Q: The target is 4a-hydroxytetrahydrobiopterin dehydratase from Thermoproteaceae.

Target sequence: MEFKTYMDGINFINELARIAEAEEHHPDIIIVWKHITLRLTTHDEGGITELDIRMANLINELIDKWRDRIEEA

Starting minibinder sequence: MEVRLLSAKSFKDAVREVNAFLRKEADSPIEISEEDAKDTRFDVGNFVILGRLKEDAKGRPVASFTLIDRKEGEIVFFYFRLQ

Predicted structure:
Amino acid sequence: MEFKTYMDGINFINELARIAEAEEHHPDIIIVWKHITLRLTTHDEGGITELDIRMANLINELIDKWRDRIEEA
Amino acid sequence: MEVRLLSAKSFKDAVREVNAFLRKEADSPIEISEEDAKDTRFDVGNFVILGRLKEDAKGRPVASFTLIDRKEGEIVFFYFRLQ
């Protein structure tokens, strides 16, 4: 995911981080300049949990808010 | 997580693009139907798929597909602006 500016990406991450803290479920976050990669990881098992699904839904809704700040693929 | 912000003429066309991705990336030849993709969850190969027909924060129509790769533990979002 590439943001239009570096700070747009950082601001998105700050809002994501607040959601992750509230949910007690933290994706891996990788930042290379304006490019942001998120990974949902199941630490105890190899499968997807309901927490992963809930977090994915919350991230999807966060993208609705930030849509105009993200470059089209 | 990879976000693909795209445009499509319709929900049907958006589903078609997701199916092209799934044929290429999934462990088996699989397709989702337009009916199954609306606001539902299902497992397809190594993916859990969450399809939604919704509006963005400005009321613009959106088809989104959240693909959770169970093998890699990654999310791929298809986010389609509907025209």
């Amino acid at each position: 995911m590439e943001f239009k500016t570096y700070m747009d990406g950082i601001n998105f991450i700050n809002e994501l981080a607040r959601i992750a803290e509230a949910e007690e479920h933290h994706p891996d976050i990788i930042i290379v300049w304006k490019h942001i990669t998120l990974r949902l990881t199941t630490h105890d098992e190899g499968g997807i949990t309901e927490l992963d699904i809930r977090m994915a839904n919350l991230i999807n809704e966060l993208i609705d808010k930030w849509r105009d700040r993200i470059e089209e693929a | 997580m990879e976000v693909r912000l795209l445009s499509a003429k319709s929900f049907k066309d958006a589903v078609r693009e997701v199916n092209a991705f799934l044929r290429k990336e999934a462990d088996s030849p699989i397709e989702i139907s337009e009916e199954d993709a609306k606001d539902t969850r299902f497992d397809v190969g190594n993916f859990v798929i969450l399809g939604r027909l919704k509006e963005d924060a400005k009321g613009r129509p959106v088809a989104s597909f959240t693909l959770i790769d169970r093998k890699e533990g990654e999310i791929v979002f298809f986010y389609f602006r509907l025209q």

A: All the structures and binding outcomes discussed here are computed predictions, not measurements.

Q: Does K to I at binder position 54 cost us anything in binding?

A: Yes, the variant is predicted to lose binding strength. K54, on strand 3, hydrogen-bonds to target N60 and forms a salt bridge with D64. An isoleucine side chain can do neither, which probably explains the loss, although its own placement is uncertain. The starting design remains the parent, the best design so far.

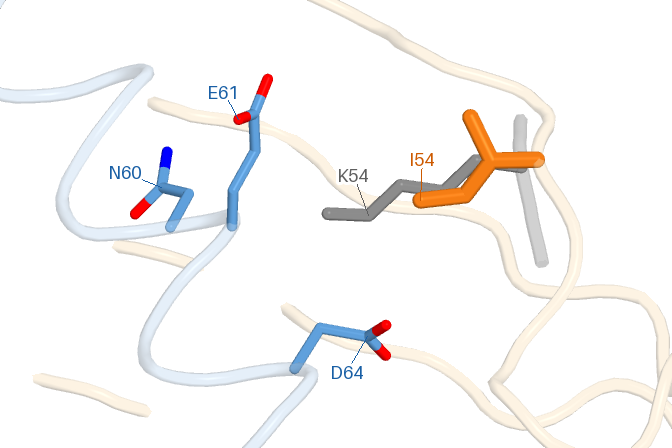
K to I at position 54, with the old side chain gray, the new one orange, and target N60, E61 and D64 blue. The close-ups each come from a single predicted structure, whose polar contacts are dashed; only those that persist from model to model count as bonds in the text.

Q: Would M to S at position 1, together with L to F at position 5, help or hurt the interaction?

A: Help, by a large predicted margin, and this variant becomes the parent. At the binder's tip, serine keeps methionine's backbone pairing with target L38, gives up contact with I59, and adds hydrogen bonds to the backbones of target M1 and L38. On strand 1, F5 still lies against target R67 and I70, trading E72 and A73 for the hydrophobic I63. The whole binder also shifts, so neither replacement can take sole credit.

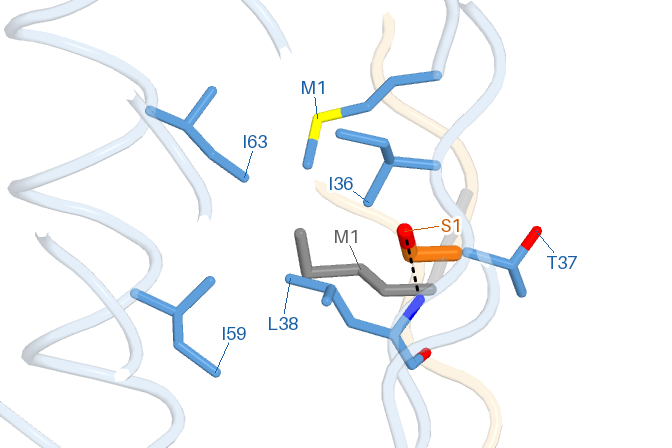
M to S at position 1, with target M1, L38 and I59.

Q: Does a variant with S to M at position 1 and I to L at position 68 retain, exceed or fall short of the parent's binding?

A: It falls far short in the prediction. Methionine keeps only the backbone pairing with target L38. On strand 4, L68 holds on to target I48 but exchanges L40 and A56 for I53, and the binder shifts. Either replacement could be responsible, and neither is kept.

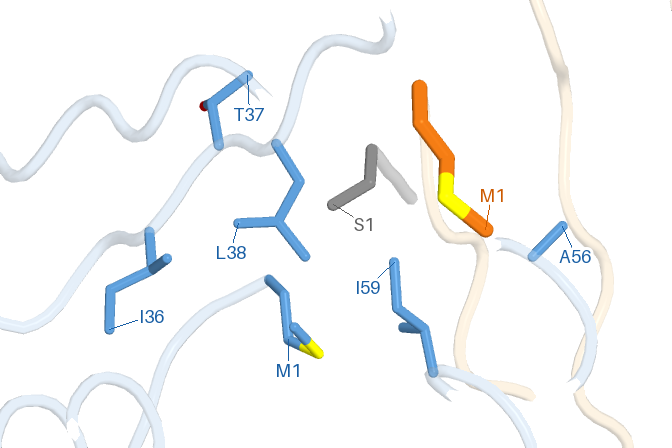
S to M at position 1, with target M1, T37 and L38.

Q: Does Y to L at position 79 improve binding?

A: No, predicted binding is worse. Y79, on strand 5, hydrogen-bonds to target N60 and rests against N60, I63 and D64. Leucine only grazes that helix, probably because it lacks tyrosine's reach and hydroxyl group. Y79 stays.

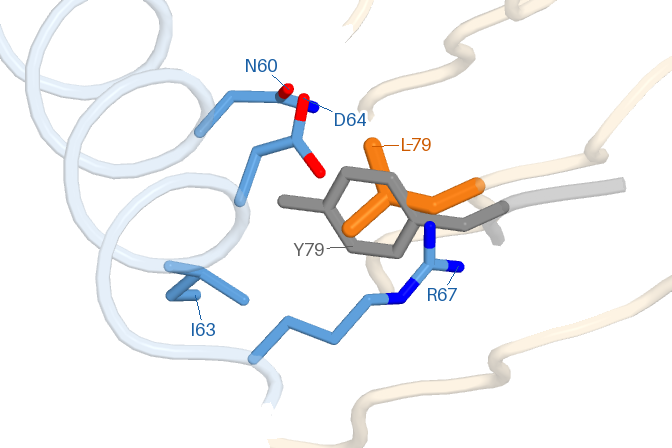
Y to L at position 79, with target N60, I63, D64 and R67.

Q: Would F to Y at position 77 strengthen the binder's grip?

A: No, the modelled grip weakens, so F77 stays. Either ring on strand 5 sits against target I59, N60 and I63, and tyrosine adds a hydrogen bond to the backbone of A56. That bond may not repay the cost of stripping water from a hydroxyl. Binder S1 also loses some contact with target L38.

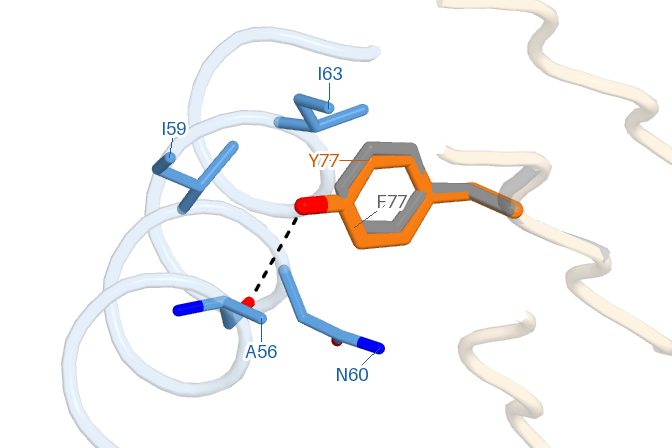
F to Y at position 77, with target A56, I59, N60 and I63.

Q: Should V to M at position 3 go into affinity maturation?

A: No, it is predicted to undermine binding severely. Both side chains on strand 1 touch target M1 and I63, but in the variant, binder I68 loses target L40 and A56, and binder R41 loses target I53. The longer methionine may unsettle the fit farther along the interface.

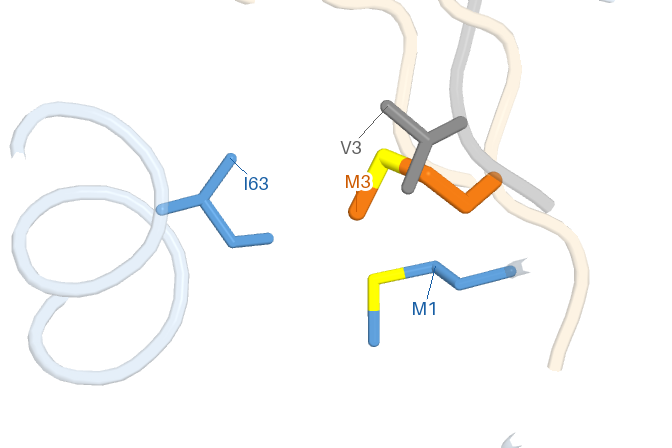
V to M at position 3, with target M1 and I63.

Q: Does I to L at position 75 cost any binding?

A: No, predicted binding improves, making this the new parent. Both residues contact target L40 from strand 5. Elsewhere, binder V48 and R70 gain contact with target I48 and G46 respectively, while binder S1 and Y79 lose some interactions. Leucine's different branching may let the binder settle better, though the local contact does not show why.

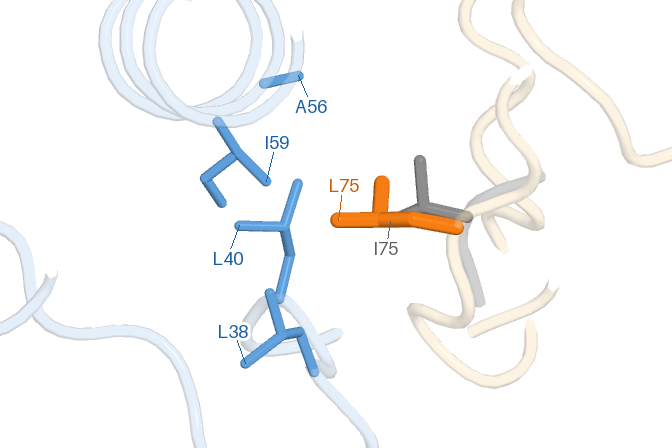
I to L at position 75, with target L38, L40, A56 and I59.

Q: Would V to S at position 48, plus E to H at position 72, help or hurt?

A: Hurt, and badly, according to the prediction. Binder V48, on strand 3, leans on target I48, which the small, polar serine scarcely reaches. Position 72, in a loop, only skims the target before and after. Lost hydrophobic contact is a plausible cause, but the replacements are not separated, and both are dropped.

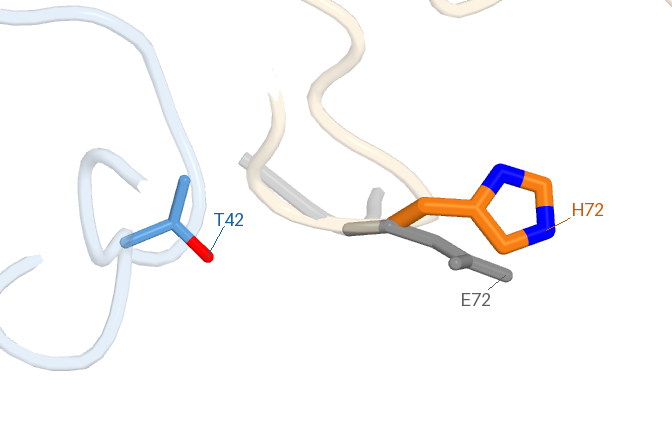
E to H at position 72, with target T42.

Q: Does G to V at position 51 retain, exceed or fall short of the parent's binding?

A: It is predicted to exceed it, and becomes the parent. The contacts do not explain this, since neither residue steadily touches the target. Valine generally suits a β-strand better than flexible glycine, so it may stabilize strand 3.

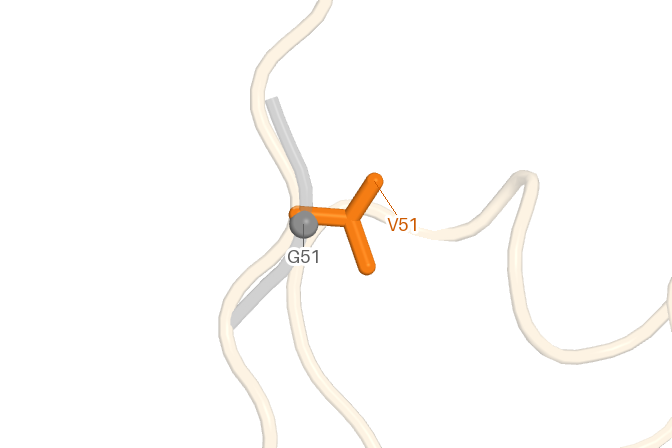
G to V at position 51, with no target residue near enough to draw.

Q: Does R to K at position 52 improve binding?

A: No, the computed effect is roughly neutral, and the parent keeps R52. This strand 3 arginine forms a salt bridge with target E61, which lysine hardly contacts. The bridge may contribute little, or a positive charge nearby may be enough.

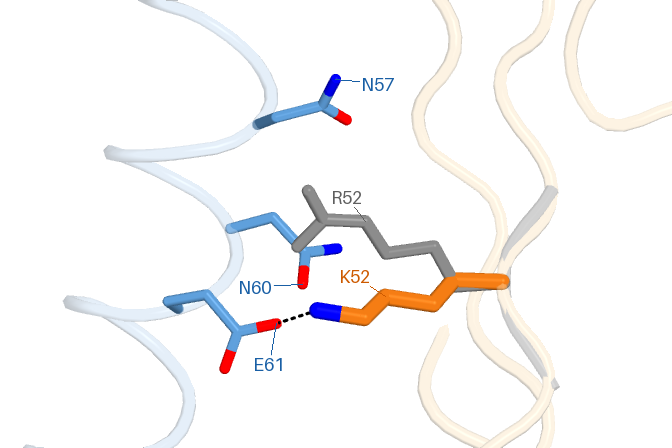
R to K at position 52, with target N57, N60 and E61.

Q: Would S to M at position 1, with Y to N at position 79, strengthen the grip?

A: No, the predicted grip is much weaker, and the parent stands. Methionine touches target M1, T37 and L38 but forfeits serine's hydrogen bonds to the backbone there. N79 hydrogen-bonds to target N60 but lacks the ring that covers N60, I63 and D64. Both losses could matter.

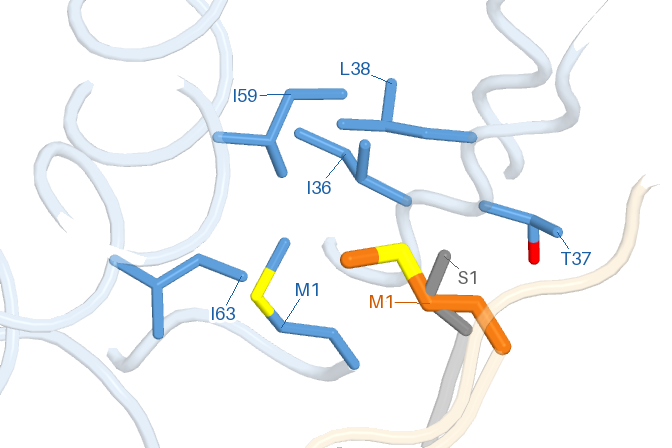
S to M at position 1, with target M1, I36, T37 and L38.

Q: Should S to D at position 1 and F to Y at position 5 go into affinity maturation?

A: No, together they are expected to reduce binding. D1 rests on target T37 without serine's hydrogen bonds. Y5 keeps target R67 and bonds to the backbone of I63, but leaves I70. The new bond apparently fails to offset the losses, though each replacement's share is unknown.

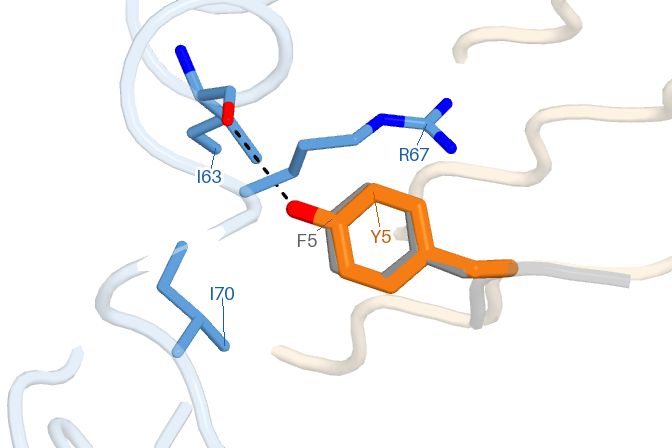
F to Y at position 5, with target I63, R67 and I70.

Q: Does L to D at position 50 cost us anything?

A: Yes, modelled binding drops, so L50 stays. From strand 3, leucine covers target I53, whereas aspartate hydrogen-bonds to N57 instead. A charged group is probably a poor substitute beside that hydrophobic side chain, and aspartate also tends to disfavor strands.

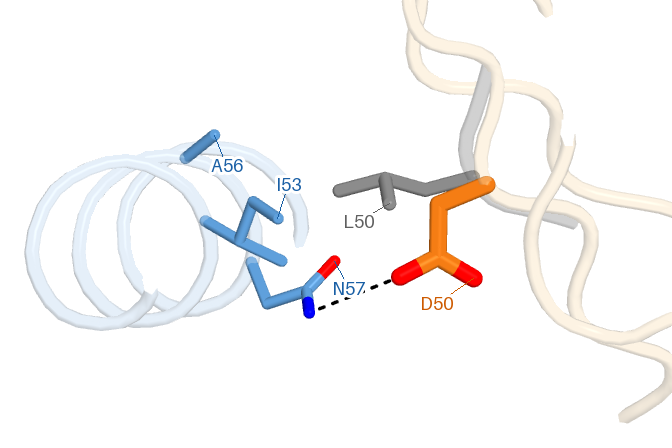
L to D at position 50, with target I53, A56 and N57.

Q: Would S to V at position 1 help or hurt?

A: Hurt, in the prediction, and S1 is kept. Valine preserves the backbone pairing with target M1 and nestles against M1 and L38, but has no hydroxyl to bond to the backbone of L38. With no other replacement involved, this suggests that serine's bond is worth more than added hydrophobic contact.

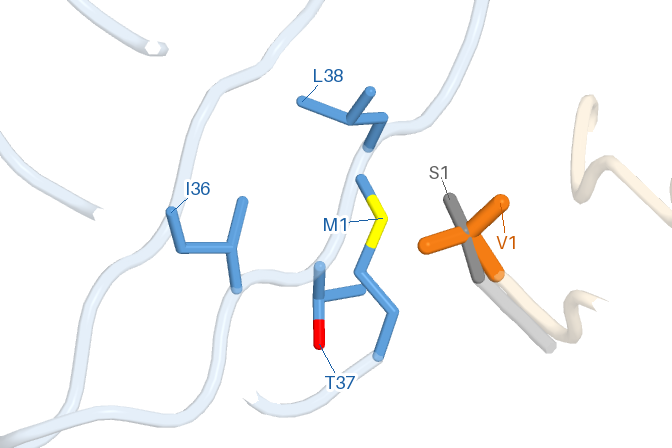
S to V at position 1, with target M1, I36, T37 and L38.

Q: With T to I at position 66 and F to L at position 77, does the variant retain, exceed or fall short of the parent's binding?

A: Its computed binding falls far short, so neither is carried forward. On strand 4, isoleucine touches target A56 and N60 but removes threonine's hydrogen bond to N60. L77 keeps target N60 and I63 but no longer reaches I59. The missing bond, the missing ring or both may be responsible.

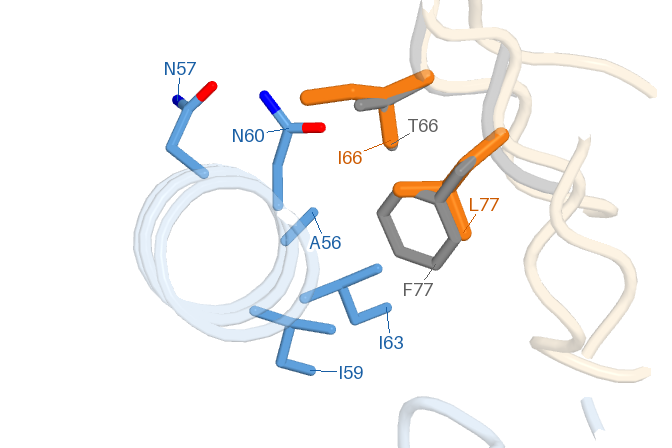
T to I at position 66 and F to L at position 77, with target A56, I59, N60 and I63.

Q: Does S to V at position 64 improve binding?

A: No, predicted binding is far worse, and S64 stays. Either residue on strand 4 only brushes target N60, so direct contacts do not explain the size of the drop. Binder R70 loses target I48 while binder L75 gains target I59, perhaps because the bulkier valine disturbs the fit.

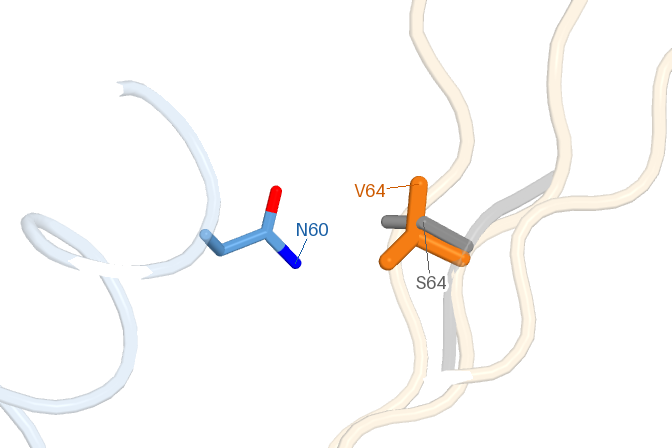
S to V at position 64, with target N60.

Q: Would Y to N at position 79, on its own, strengthen the grip?

A: No, it is predicted to weaken it, and the parent is unchanged. Asparagine hydrogen-bonds to target N60 and D64, yet loses the ring's contact with N60, I63 and D64. Since leucine also fares worse, the broad aromatic surface seems important. The drop is larger when S to M at position 1 accompanies it, suggesting that methionine adds its own penalty.

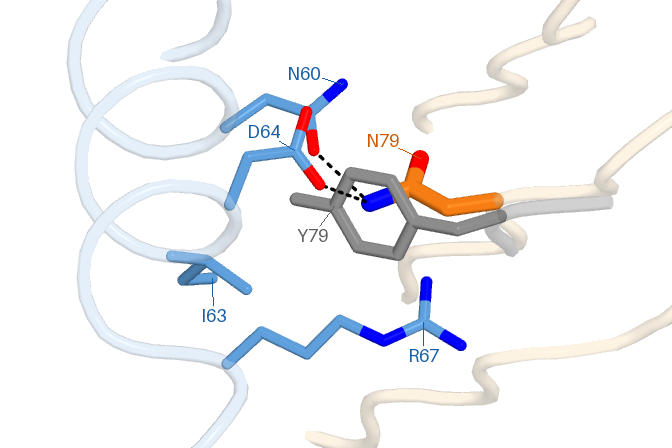
Y to N at position 79, with target N60, I63, D64 and R67.

Q: Which design is best overall?

A: The one combining M to S at position 1, L to F at position 5, G to V at position 51 and I to L at position 75. It is predicted to bind far better than the start, with a confidently modelled interface.

Final sequence: SEVRFLSAKSFKDAVREVNAFLRKEADSPIEISEEDAKDTRFDVGNFVILVRLKEDAKGRPVASFTLIDRKEGELVFFYFRLQ

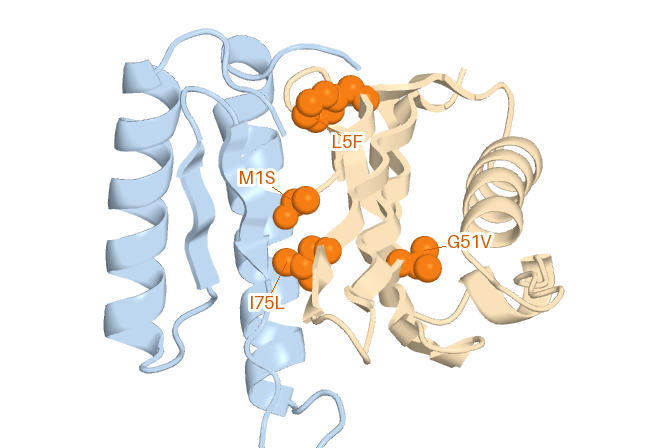
The final complex, with the target pale blue, the binder pale orange, and side chains that differ from the start as orange spheres.

Q: What does this target want from a binder?

A: The predictions favor a sheet that lays hydrophobic side chains along the target's helical surface. Binder F77 and Y79 cover the stretch from target I59 to D64, F5 lies on target R67 and I70, and the compact V3 meets target M1 and I63. Binder V48, L50, I68 and L75 supply aliphatic contacts to the patch formed by target L40, I48, I53 and A56.

Around these, they favor well-placed polar groups: S1 bonding to the target's backbone, T66 bonding to target N60, and a positive K54 facing target E61 and D64. Position 52 accepts arginine or lysine. A small serine at 64 and a strand-friendly valine at 51 are preferred despite little or no direct contact.

The predictions argue against extra bulk at positions 3 and 64, hydrophobic replacements at 1 and 54, aspartate at 50, a hydroxyl on the ring at 77, and removing the ring at 79. A new hydrogen bond is not enough by itself, since Y77, D50 and N79 all add hydrogen bonding and still lower predicted binding.